# Fitting an antibody to the strands and loops of a PqqD family protein

A surface built from strands and loops poses a mixed chemical problem. Its backbone groups, nonpolar side chains and charges lie close together, and a binder must compensate each polar group that it takes away from water. The target here was a PqqD family protein from Actinomycetes, and the binder was an antibody Fv. All structures and binding effects were computed rather than measured.

Target sequence: MSEEPTIRLRPGAVSWREAEGEVIALDLGTSDYLGVNATGAALWTRIAEGSTEAELVGVLQAQFDVSADRAAADVAAFVGDLRTRGLLET

Starting design: VH: QVQLLQGGAGLLKPSETLSLTCAVYGGSIEDMIVSWIRQPPGKGLEWIGEINNSERTNYNPSLESRISISVDTSKNQVFLRVRFVTAADTAVYFCSGLGSPEDSGEPEEIWGQGTMVTVSS VL: DIVMTQSPLSLPVTPGEPASISCRSSQSLYKILGYSALVWYLQKPGQAPHLLIYLASIRDSGVPGRFSGSGSGTDFTLKISRVEVEDVGVYYCMQSLQYPFTFGQGTKLEIK

Backbone model:
């Protein structure tokens, strides 16, 4: 059956704020800032609440008029980057 | 509500080691960056250094050879040590914590009450 | 090190009137997405500093709306639209762009 995992920010990983449709985040483990543009901010907001990869693809398709293949690739890249940075729950 | 409570010795002789503690209540040091800042009497603020929640440190180069900042997660405490103190190290020492609030992710910055440290001449 | 210069260093005000404090940096504090790594603190008499504004313009939670921060690059301003007696203390700017973080000299706001 479907066992799609929930993608969520790791507690205590970042301190962040939404500003003008974008996200500015401070990585509390590296002391580095990262900026997230409007497309990524839509994903970030959902990930902060907890989301599945399928739901994230739907967010991009609904808001940005992109194909399912393009949306899936963009979600995979964004989530992959967050995972590489260690910002997601495991 | 997160609170930082400071402790440690306040009166020292030259060449001694200053040891200060910063205890976190109502939160976890594993969720924050903790900084130390000092203020000589009647003067401005000087950033000493920080320790992030991966236990990486960044120190003011002016003090780097004499200081260490460390953490004990089991006690939920951060420590500052300053070796070989002189009268120039007389100041109020503050700890400051920058963390992520549980329900919004927005930054929360809380300061300890400060500890007056006097190095006799 | 980035040098932070505040003016004025002493600011006597009458309650109900506006106040403005300038902070200049020796180099650009531009950080990301148009925001600058500039922080404003207030140290009330006998207290530790507390955060007012971060990223030059973002008000910390619980800070009264009469406080606002502006500026980018090297020139920054903290404004108080209507000074209240409880606003007395020393105001510091700090840059958080590069280590070591550095403070301005402070601006003492007093009721005249």
């Amino acid at each position: 059956m479907s066992e799609e995992p929930t993608i969520r920010l790791r507690p205590g990983a970042v301190s962040w704020r939404e500003a003008e449709g974008e996200v500015i985040a401070l990585d509390l483990g590296t002391s580095d800032y990262l900026g997230v543009n409007a497309t990524g901010a839509a994903l970030w907001t959902r990930i902060a609440e907890g989301s599945t990869e399928a739901e994230l693809v739907g967010v991009l398709q609904a808001q940005f008029d992109v194909s399912a293949d393009r949306a899936a690739a963009d979600v995979a890249a964004f989530v992959g980057d967050l995972r590489t940075r260690g910002l997601l729950e495991t | 509500q997160v609170q930082l409570l400071q402790g440690g010795a306040g009166l020292l002789k030259p060449s001694e080691t200053l040891s200060l503690t910063c205890a976190v209540y109502g939160g976890s040091i594993e969720d924050m960056i903790v900084s130390w800042i000092r203020q000589p009497p009647g003067k401005g603020l000087e950033w000493i250094g920080e320790i992030n929640n991966s236990e990486r440190t960044n120190y003011n180069p002016s003090l780097e050879s004499r200081i260490s900042i460390s953490v004990d997660t089991s006690k939920n405490q951060v420590f500052l040590r300053v070796r070989f103190v002189t009268a120039a190290d007389t100041a109020v020492y503050f700890c400051s914590g920058l963390g992520s609030p549980e329900d919004s992710g927005e930054p929360e910055e809380i300061w300890g009450q400060g500890t007056m440290v006097t190095v006799s001449s | 090190d980035i040098v932070m210069t505040q003016s004025p260093l002493s600011l006597p005000v009458t309650p109900g009137e506006p106040a403005s404090i300038s902070c200049r940096s020796s180099q650009s504090l531009y950080k990301i997405l148009g925001y600058s790594a500039l922080v404003w603190y207030l140290q009330k008499p006998g207290q530790a500093p507390h955060l007012l504004i971060y990223l030059a313009s973002i008000r910390d939670s619980g800070v009264p709306g009469r406080f606002s921060g502006s500026g980018s690059g090297t020139d920054f301003t903290l404004k108080i639209s209507r000074v209240e007696v409880e606003d007395v203390g020393v105001y510091y700017c700090m840059q958080s762009l590069q280590y070591p973080f550095t403070f301005g000299q402070g601006t003492k706001l007093e009721i005249k």

Residues are numbered sequentially along each chain. Each variant was made from, and compared with, the best design so far, called the template.

## 1. Heavy-chain G99F

The predicted interaction with the target was essentially unaffected by heavy-chain G99F. Glycine and phenylalanine alike only grazed target S15 and L28 from this CDR-H3 position, so the ring apparently found little to do. Glycine was retained.

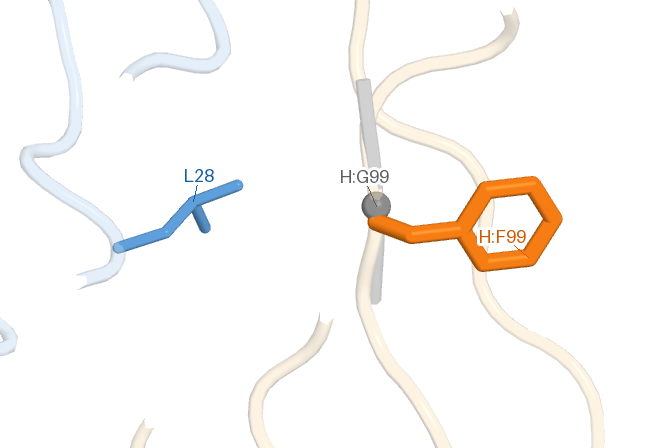
Heavy-chain G99F near target L28, with the old side chain gray, the new one orange and the target blue. Only one of the repeated predictions is pictured each time, with dashes for its possible hydrogen bonds; the text follows the consensus of the predictions, so the two can differ.

## 2. Heavy-chain N52F

Heavy-chain N52F sharply lowered predicted affinity and was dropped. The CDR-H2 asparagine had rested against target G29, hydrogen-bonding to its backbone and to target S31. The variant could not be placed reliably, perhaps because a bulky ring could neither fit this loop nor supply those bonds.

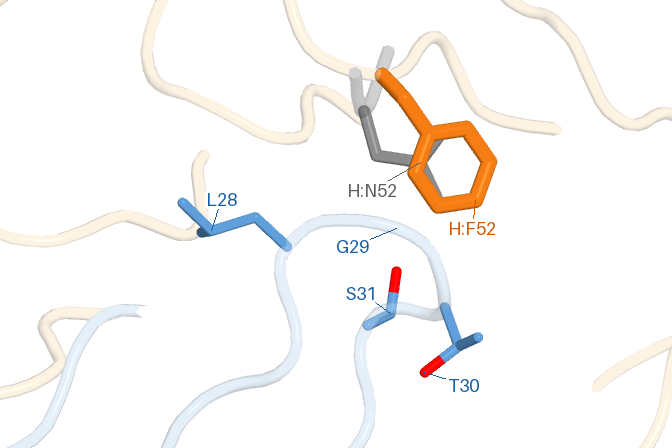
Heavy-chain N52F beside target L28, G29, T30 and S31.

## 3. Heavy-chain I33R

The heavy-chain I33R variant was predicted to associate far less readily than the template. The CDR-H1 isoleucine had lain against target L28 and S31, whereas arginine gave no dependable binding geometry. A long, charged side chain probably suited this contact poorly, and isoleucine stayed.

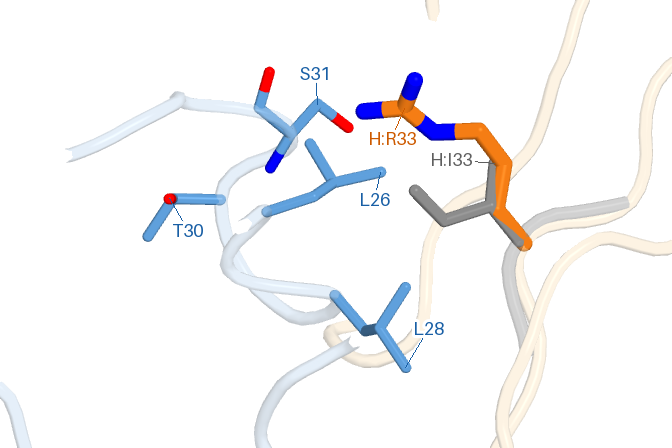
Heavy-chain I33R laid onto the template's pose, with target L26, L28, T30 and S31.

## 4. Light-chain I58F

The modelled interaction benefited from light-chain I58F. Isoleucine in CDR-L2 had touched target R17, and phenylalanine reached both R17 and A19, suggesting that its broad face covered the strand better. This variant became the template.

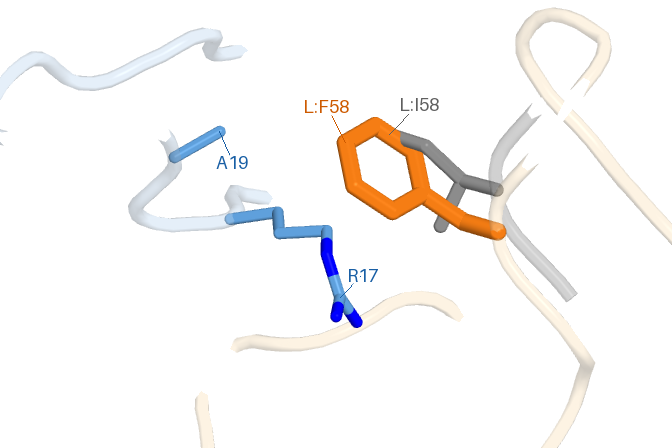
Light-chain I58F with target R17 and A19.

## 5. Heavy-chain G99F + light-chain F58I + D60S

Heavy-chain G99F + light-chain F58I + D60S greatly reduced computed affinity and was discarded. Heavy-chain F99 merely brushed target L28. In the light chain, I58 gave up target A19, Y54 lost a hydrogen bond to target R17, and position 60 had no steady contact before or after. Undoing the previous gain probably contributed, but the contacts did not fully explain so large a loss.

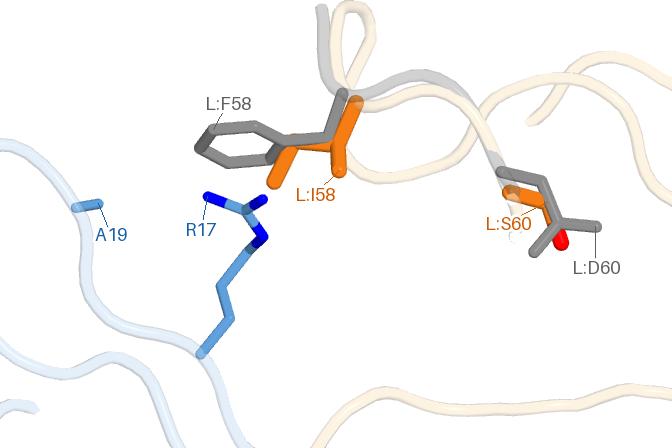
Light-chain F58I + D60S with target R17 and A19.

## 6. Light-chain I32R

The light-chain I32R variant was expected to associate far less readily than the template. Isoleucine in CDR-L1 had covered target L34 and G35, while arginine found no lasting partner. The antibody shifted, gaining contacts with target S15 but losing the bond from heavy-chain N52 to target S31. Isoleucine, which may have helped set the orientation, was kept.

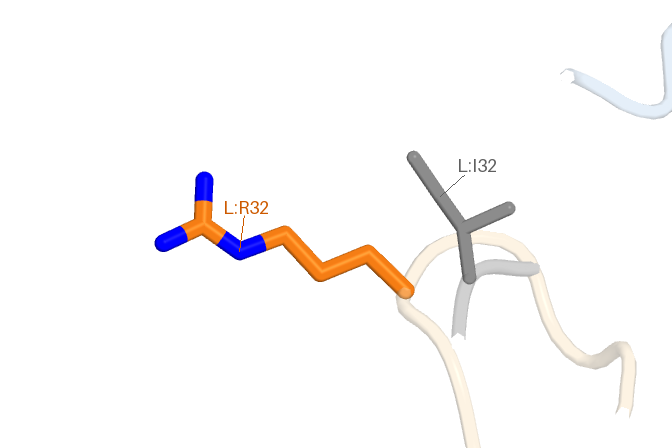
Light-chain I32R, with the old binder laid onto the new pose.

## 7. Light-chain Y35R

The predicted interaction suffered badly with light-chain Y35R. The CDR-L1 tyrosine had packed against target A19 and I24, and its replacement left the complex without a reliable arrangement. In this template, which was retained, arginine apparently could not make up for the ring.

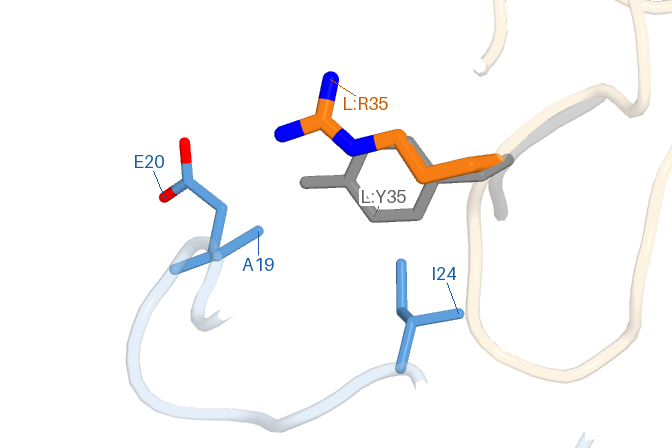
Light-chain Y35R laid onto the template's pose, with target A19, E20 and I24.

## 8. Heavy-chain N52I + S100W + light-chain F58K

Heavy-chain N52I + S100W + light-chain F58K cut predicted affinity steeply and was set aside. The original residues had, respectively, bonded to target G29 and S31, bonded to the target V14 backbone, and covered target R17 and A19. No trustworthy pose emerged, and no single change could be blamed.

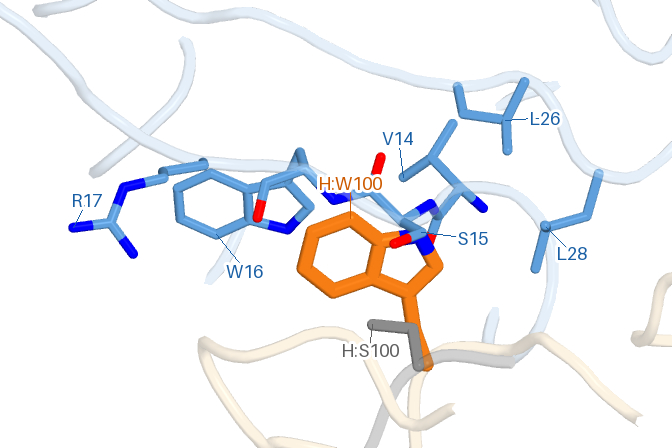
Heavy-chain S100W laid onto the template's pose, near target V14, S15, W16 and R17.

## 9. Heavy-chain G105D + E106K + light-chain Y54E

The heavy-chain G105D + E106K + light-chain Y54E variant was predicted to associate less readily than the template, which stood. Light-chain E54 formed a salt bridge with target R17, where tyrosine had packed and hydrogen-bonded, and heavy-chain D105 added contact with target W16. However, heavy-chain positions 106 and 100 lost their bonds to the backbone of target W16 and V14, respectively. Those losses may have outweighed the new charge pair.

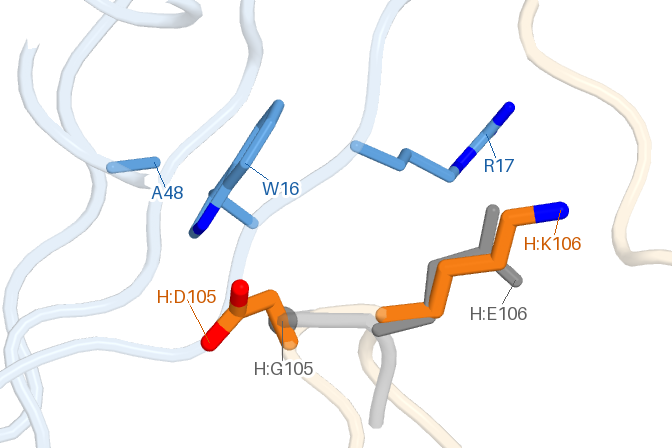
Heavy-chain G105D + E106K with target W16, R17 and A48.

## 10. Heavy-chain P107L

The computed interaction improved with heavy-chain P107L. Proline in CDR-H3 had only skimmed target S15 and W16. Leucine nestled against target S15, W16, R17 and L26 and made backbone hydrogen bonds with W16 and R17. Unlike proline, it has a backbone NH to donate, which probably helped alongside its longer reach.

Elsewhere, heavy-chain E106 lost its backbone bond with target W16, and light-chain D60 gained a salt bridge with target R17. This variant became the template.

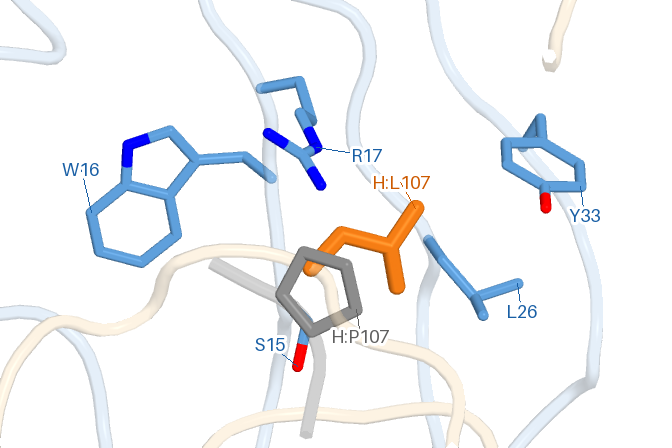
Heavy-chain P107L among target S15, W16, R17, L26 and Y33.

## 11. Heavy-chain G105Q

Heavy-chain G105Q left predicted affinity about the same. Glutamine preserved glycine's backbone bond with target W16 and added side-chain contact there, to no evident advantage. The change was not carried forward.

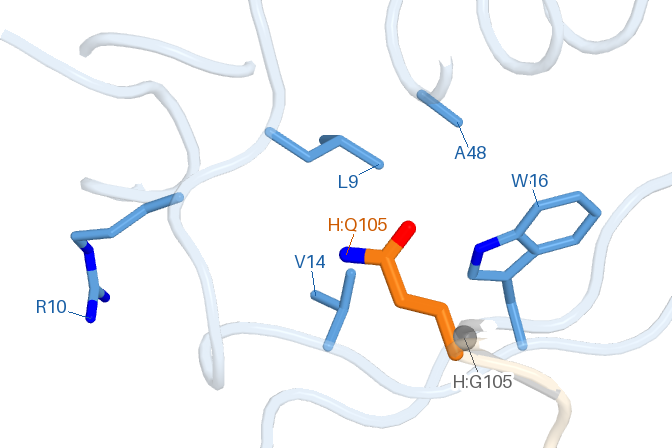
Heavy-chain G105Q near target L9, R10, V14, W16 and A48.

## 12. Heavy-chain S54L

The heavy-chain S54L variant was expected to associate less readily than the template. Leucine still touched target G29 but lost serine's hydrogen bond to that backbone. The hydroxyl seemed more useful here than nonpolar bulk, and serine stayed.

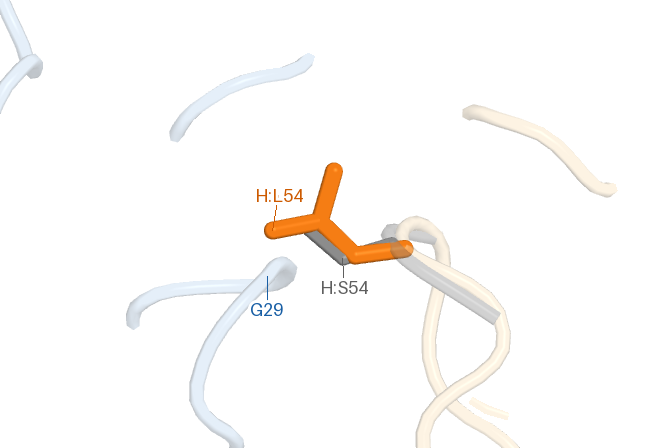
Heavy-chain S54L beside target G29.

## 13. Heavy-chain G99S + S100K + light-chain Y35V

The modelled interaction suffered severely with heavy-chain G99S + S100K + light-chain Y35V. Heavy-chain G99 had made little contact, but heavy-chain S100 had hydrogen-bonded to target S15, and light-chain Y35 had leaned on target I24. The variant's placement was too uncertain to reveal the cause, and the template remained.

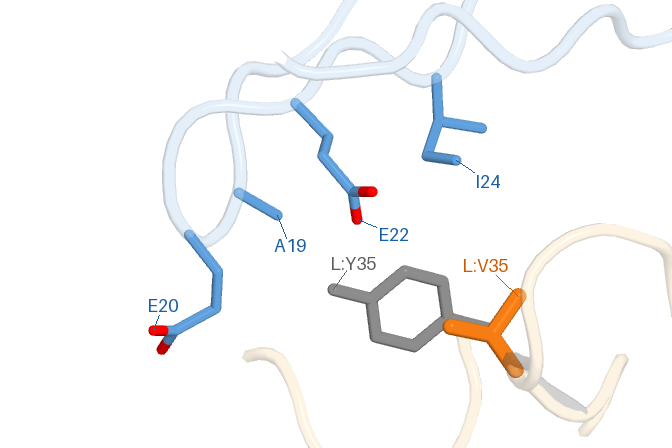
Light-chain Y35V laid onto the template's pose, with target A19, E20, E22 and I24.

## 14. Light-chain Y35G

Light-chain Y35G lowered computed affinity and was dropped. Glycine offered nothing in place of tyrosine's contact with target I24. The antibody moved, bringing light-chain Y54 onto that residue while heavy-chain N52 and N53 lost bonds to target S31 and L28. The missing side chain had apparently helped hold both chains in register.

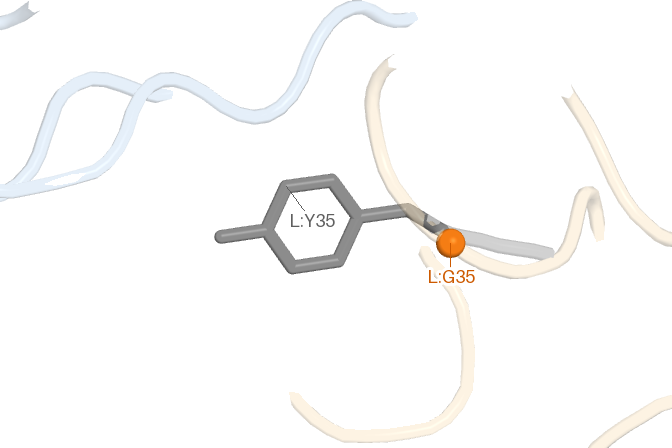
Light-chain Y35G, with the old binder laid onto the new pose.

## 15. Heavy-chain G105K + L107D + light-chain Y54D

The heavy-chain G105K + L107D + light-chain Y54D variant was predicted to associate far less readily than the template. Both aspartates formed salt bridges with target R17. Yet heavy-chain position 107 stopped packing against target W16, R17 and L26, heavy-chain position 105 lost its backbone bond, and light-chain D60 lost its own salt bridge. The new charge pairs seemed poor compensation, and none of the changes was kept.

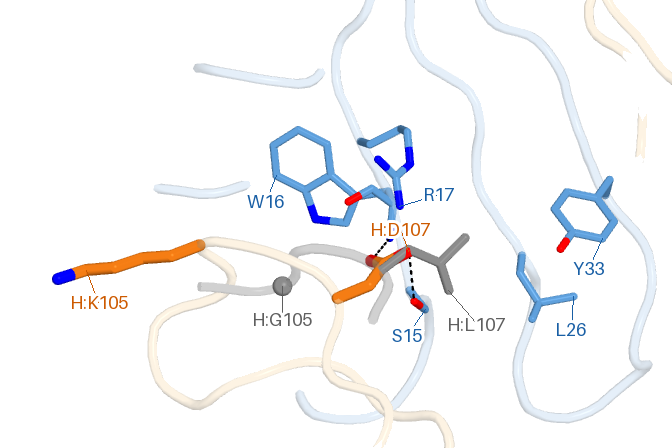
Heavy-chain L107D + G105K with target S15, W16, R17, L26 and Y33.

## 16. Heavy-chain G105L

The predicted interaction weakened with heavy-chain G105L. Like glutamine earlier, leucine kept the backbone bond with target W16 and added packing there, so the contacts did not explain why it fared worse. Glycine remained.

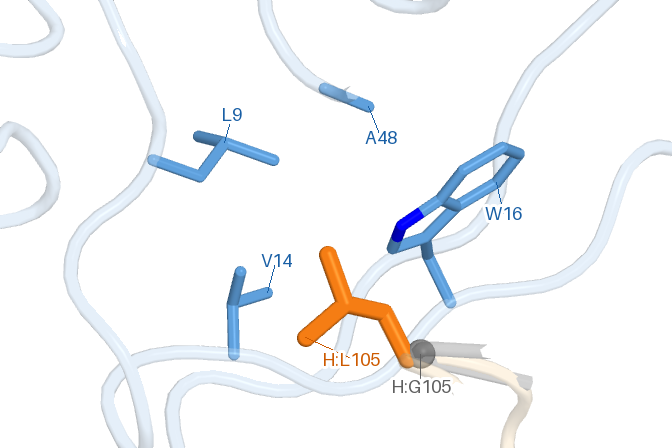
Heavy-chain G105L near target L9, V14, W16 and A48.

## 17. Heavy-chain N52T + light-chain Y35R + Y99K

Heavy-chain N52T + light-chain Y35R + Y99K raised predicted affinity and became the template. Light-chain R35 exchanged packing against target I24 for salt bridges with target E20 and E22 and a bond to the A19 backbone. Heavy-chain T52 kept the contacts with target G29 but not the bond to target S31. In CDR-L3, light-chain K99 hydrogen-bonded to that serine, which tyrosine had scarcely reached.

Light-chain Y35R alone had fared badly in an earlier template. Its effect therefore probably depended on the accompanying changes or on heavy-chain L107, and the credit belonged to the combination.

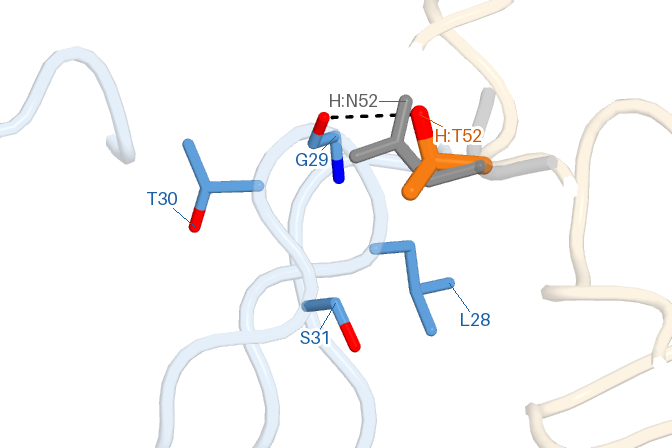
Heavy-chain N52T beside target L28, G29, T30 and S31.

## 18. Heavy-chain L107V

The heavy-chain L107V variant was expected to associate less readily than the template. Valine only grazed target S15 and W16, losing leucine's reach to target R17 and L26 and its backbone bond with W16. Nonpolar character alone seemed insufficient without the length or shape of leucine, which was retained.

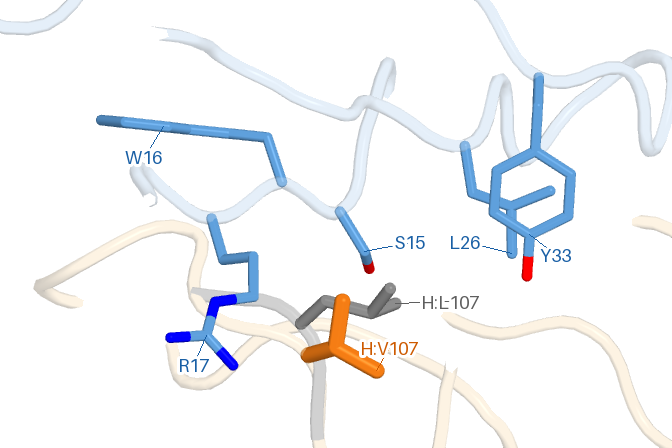
Heavy-chain L107V among target S15, W16, R17, L26 and Y33.

## What the target wanted

The best design was variant 17, carrying heavy-chain N52T + P107L and light-chain Y35R + I58F + Y99K. It was predicted to bind far better than the starting design, with a confidently modelled interface.

Final design: VH: QVQLLQGGAGLLKPSETLSLTCAVYGGSIEDMIVSWIRQPPGKGLEWIGEITNSERTNYNPSLESRISISVDTSKNQVFLRVRFVTAADTAVYFCSGLGSPEDSGELEEIWGQGTMVTVSS VL: DIVMTQSPLSLPVTPGEPASISCRSSQSLYKILGRSALVWYLQKPGQAPHLLIYLASFRDSGVPGRFSGSGSGTDFTLKISRVEVEDVGVYYCMQSLQKPFTFGQGTKLEIK

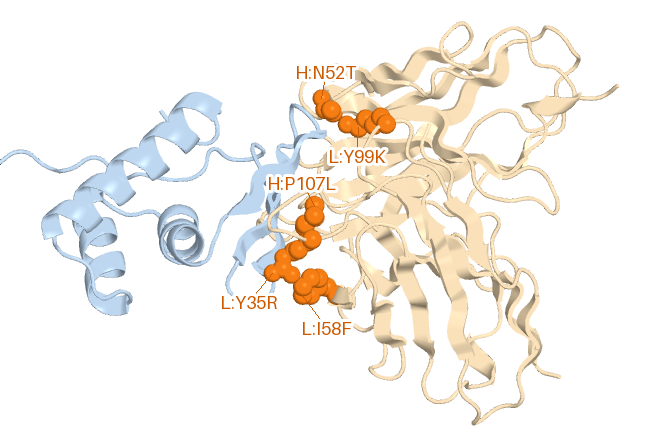
The final complex, with the target pale blue, the binder pale orange and side chains that differ from the start as orange spheres.

In the heavy chain, the predictions favored leucine at 107, which paired with the target W16 backbone and reached target L26. They also favored small polar side chains at 52 and 54 against the target G29 loop, and retention of isoleucine at 33. Heavy-chain E50, N53, S100 and G105 supplied further hydrogen bonds.

In the light chain, they favored isoleucine at 32 and phenylalanine at 58. Position 35 was served by tyrosine against target I24, or by arginine facing target E20 and E22 when heavy-chain T52 and L107 and light-chain K99 were also present.

The predictions disfavored arginine at heavy-chain 33 or light-chain 32, nonpolar bulk at heavy-chain 52, 54 or 105, and shorter side chains at heavy-chain 107 or light-chain 35. They also disfavored combinations that gained salt bridges with target R17 while giving up packing and backbone hydrogen bonds.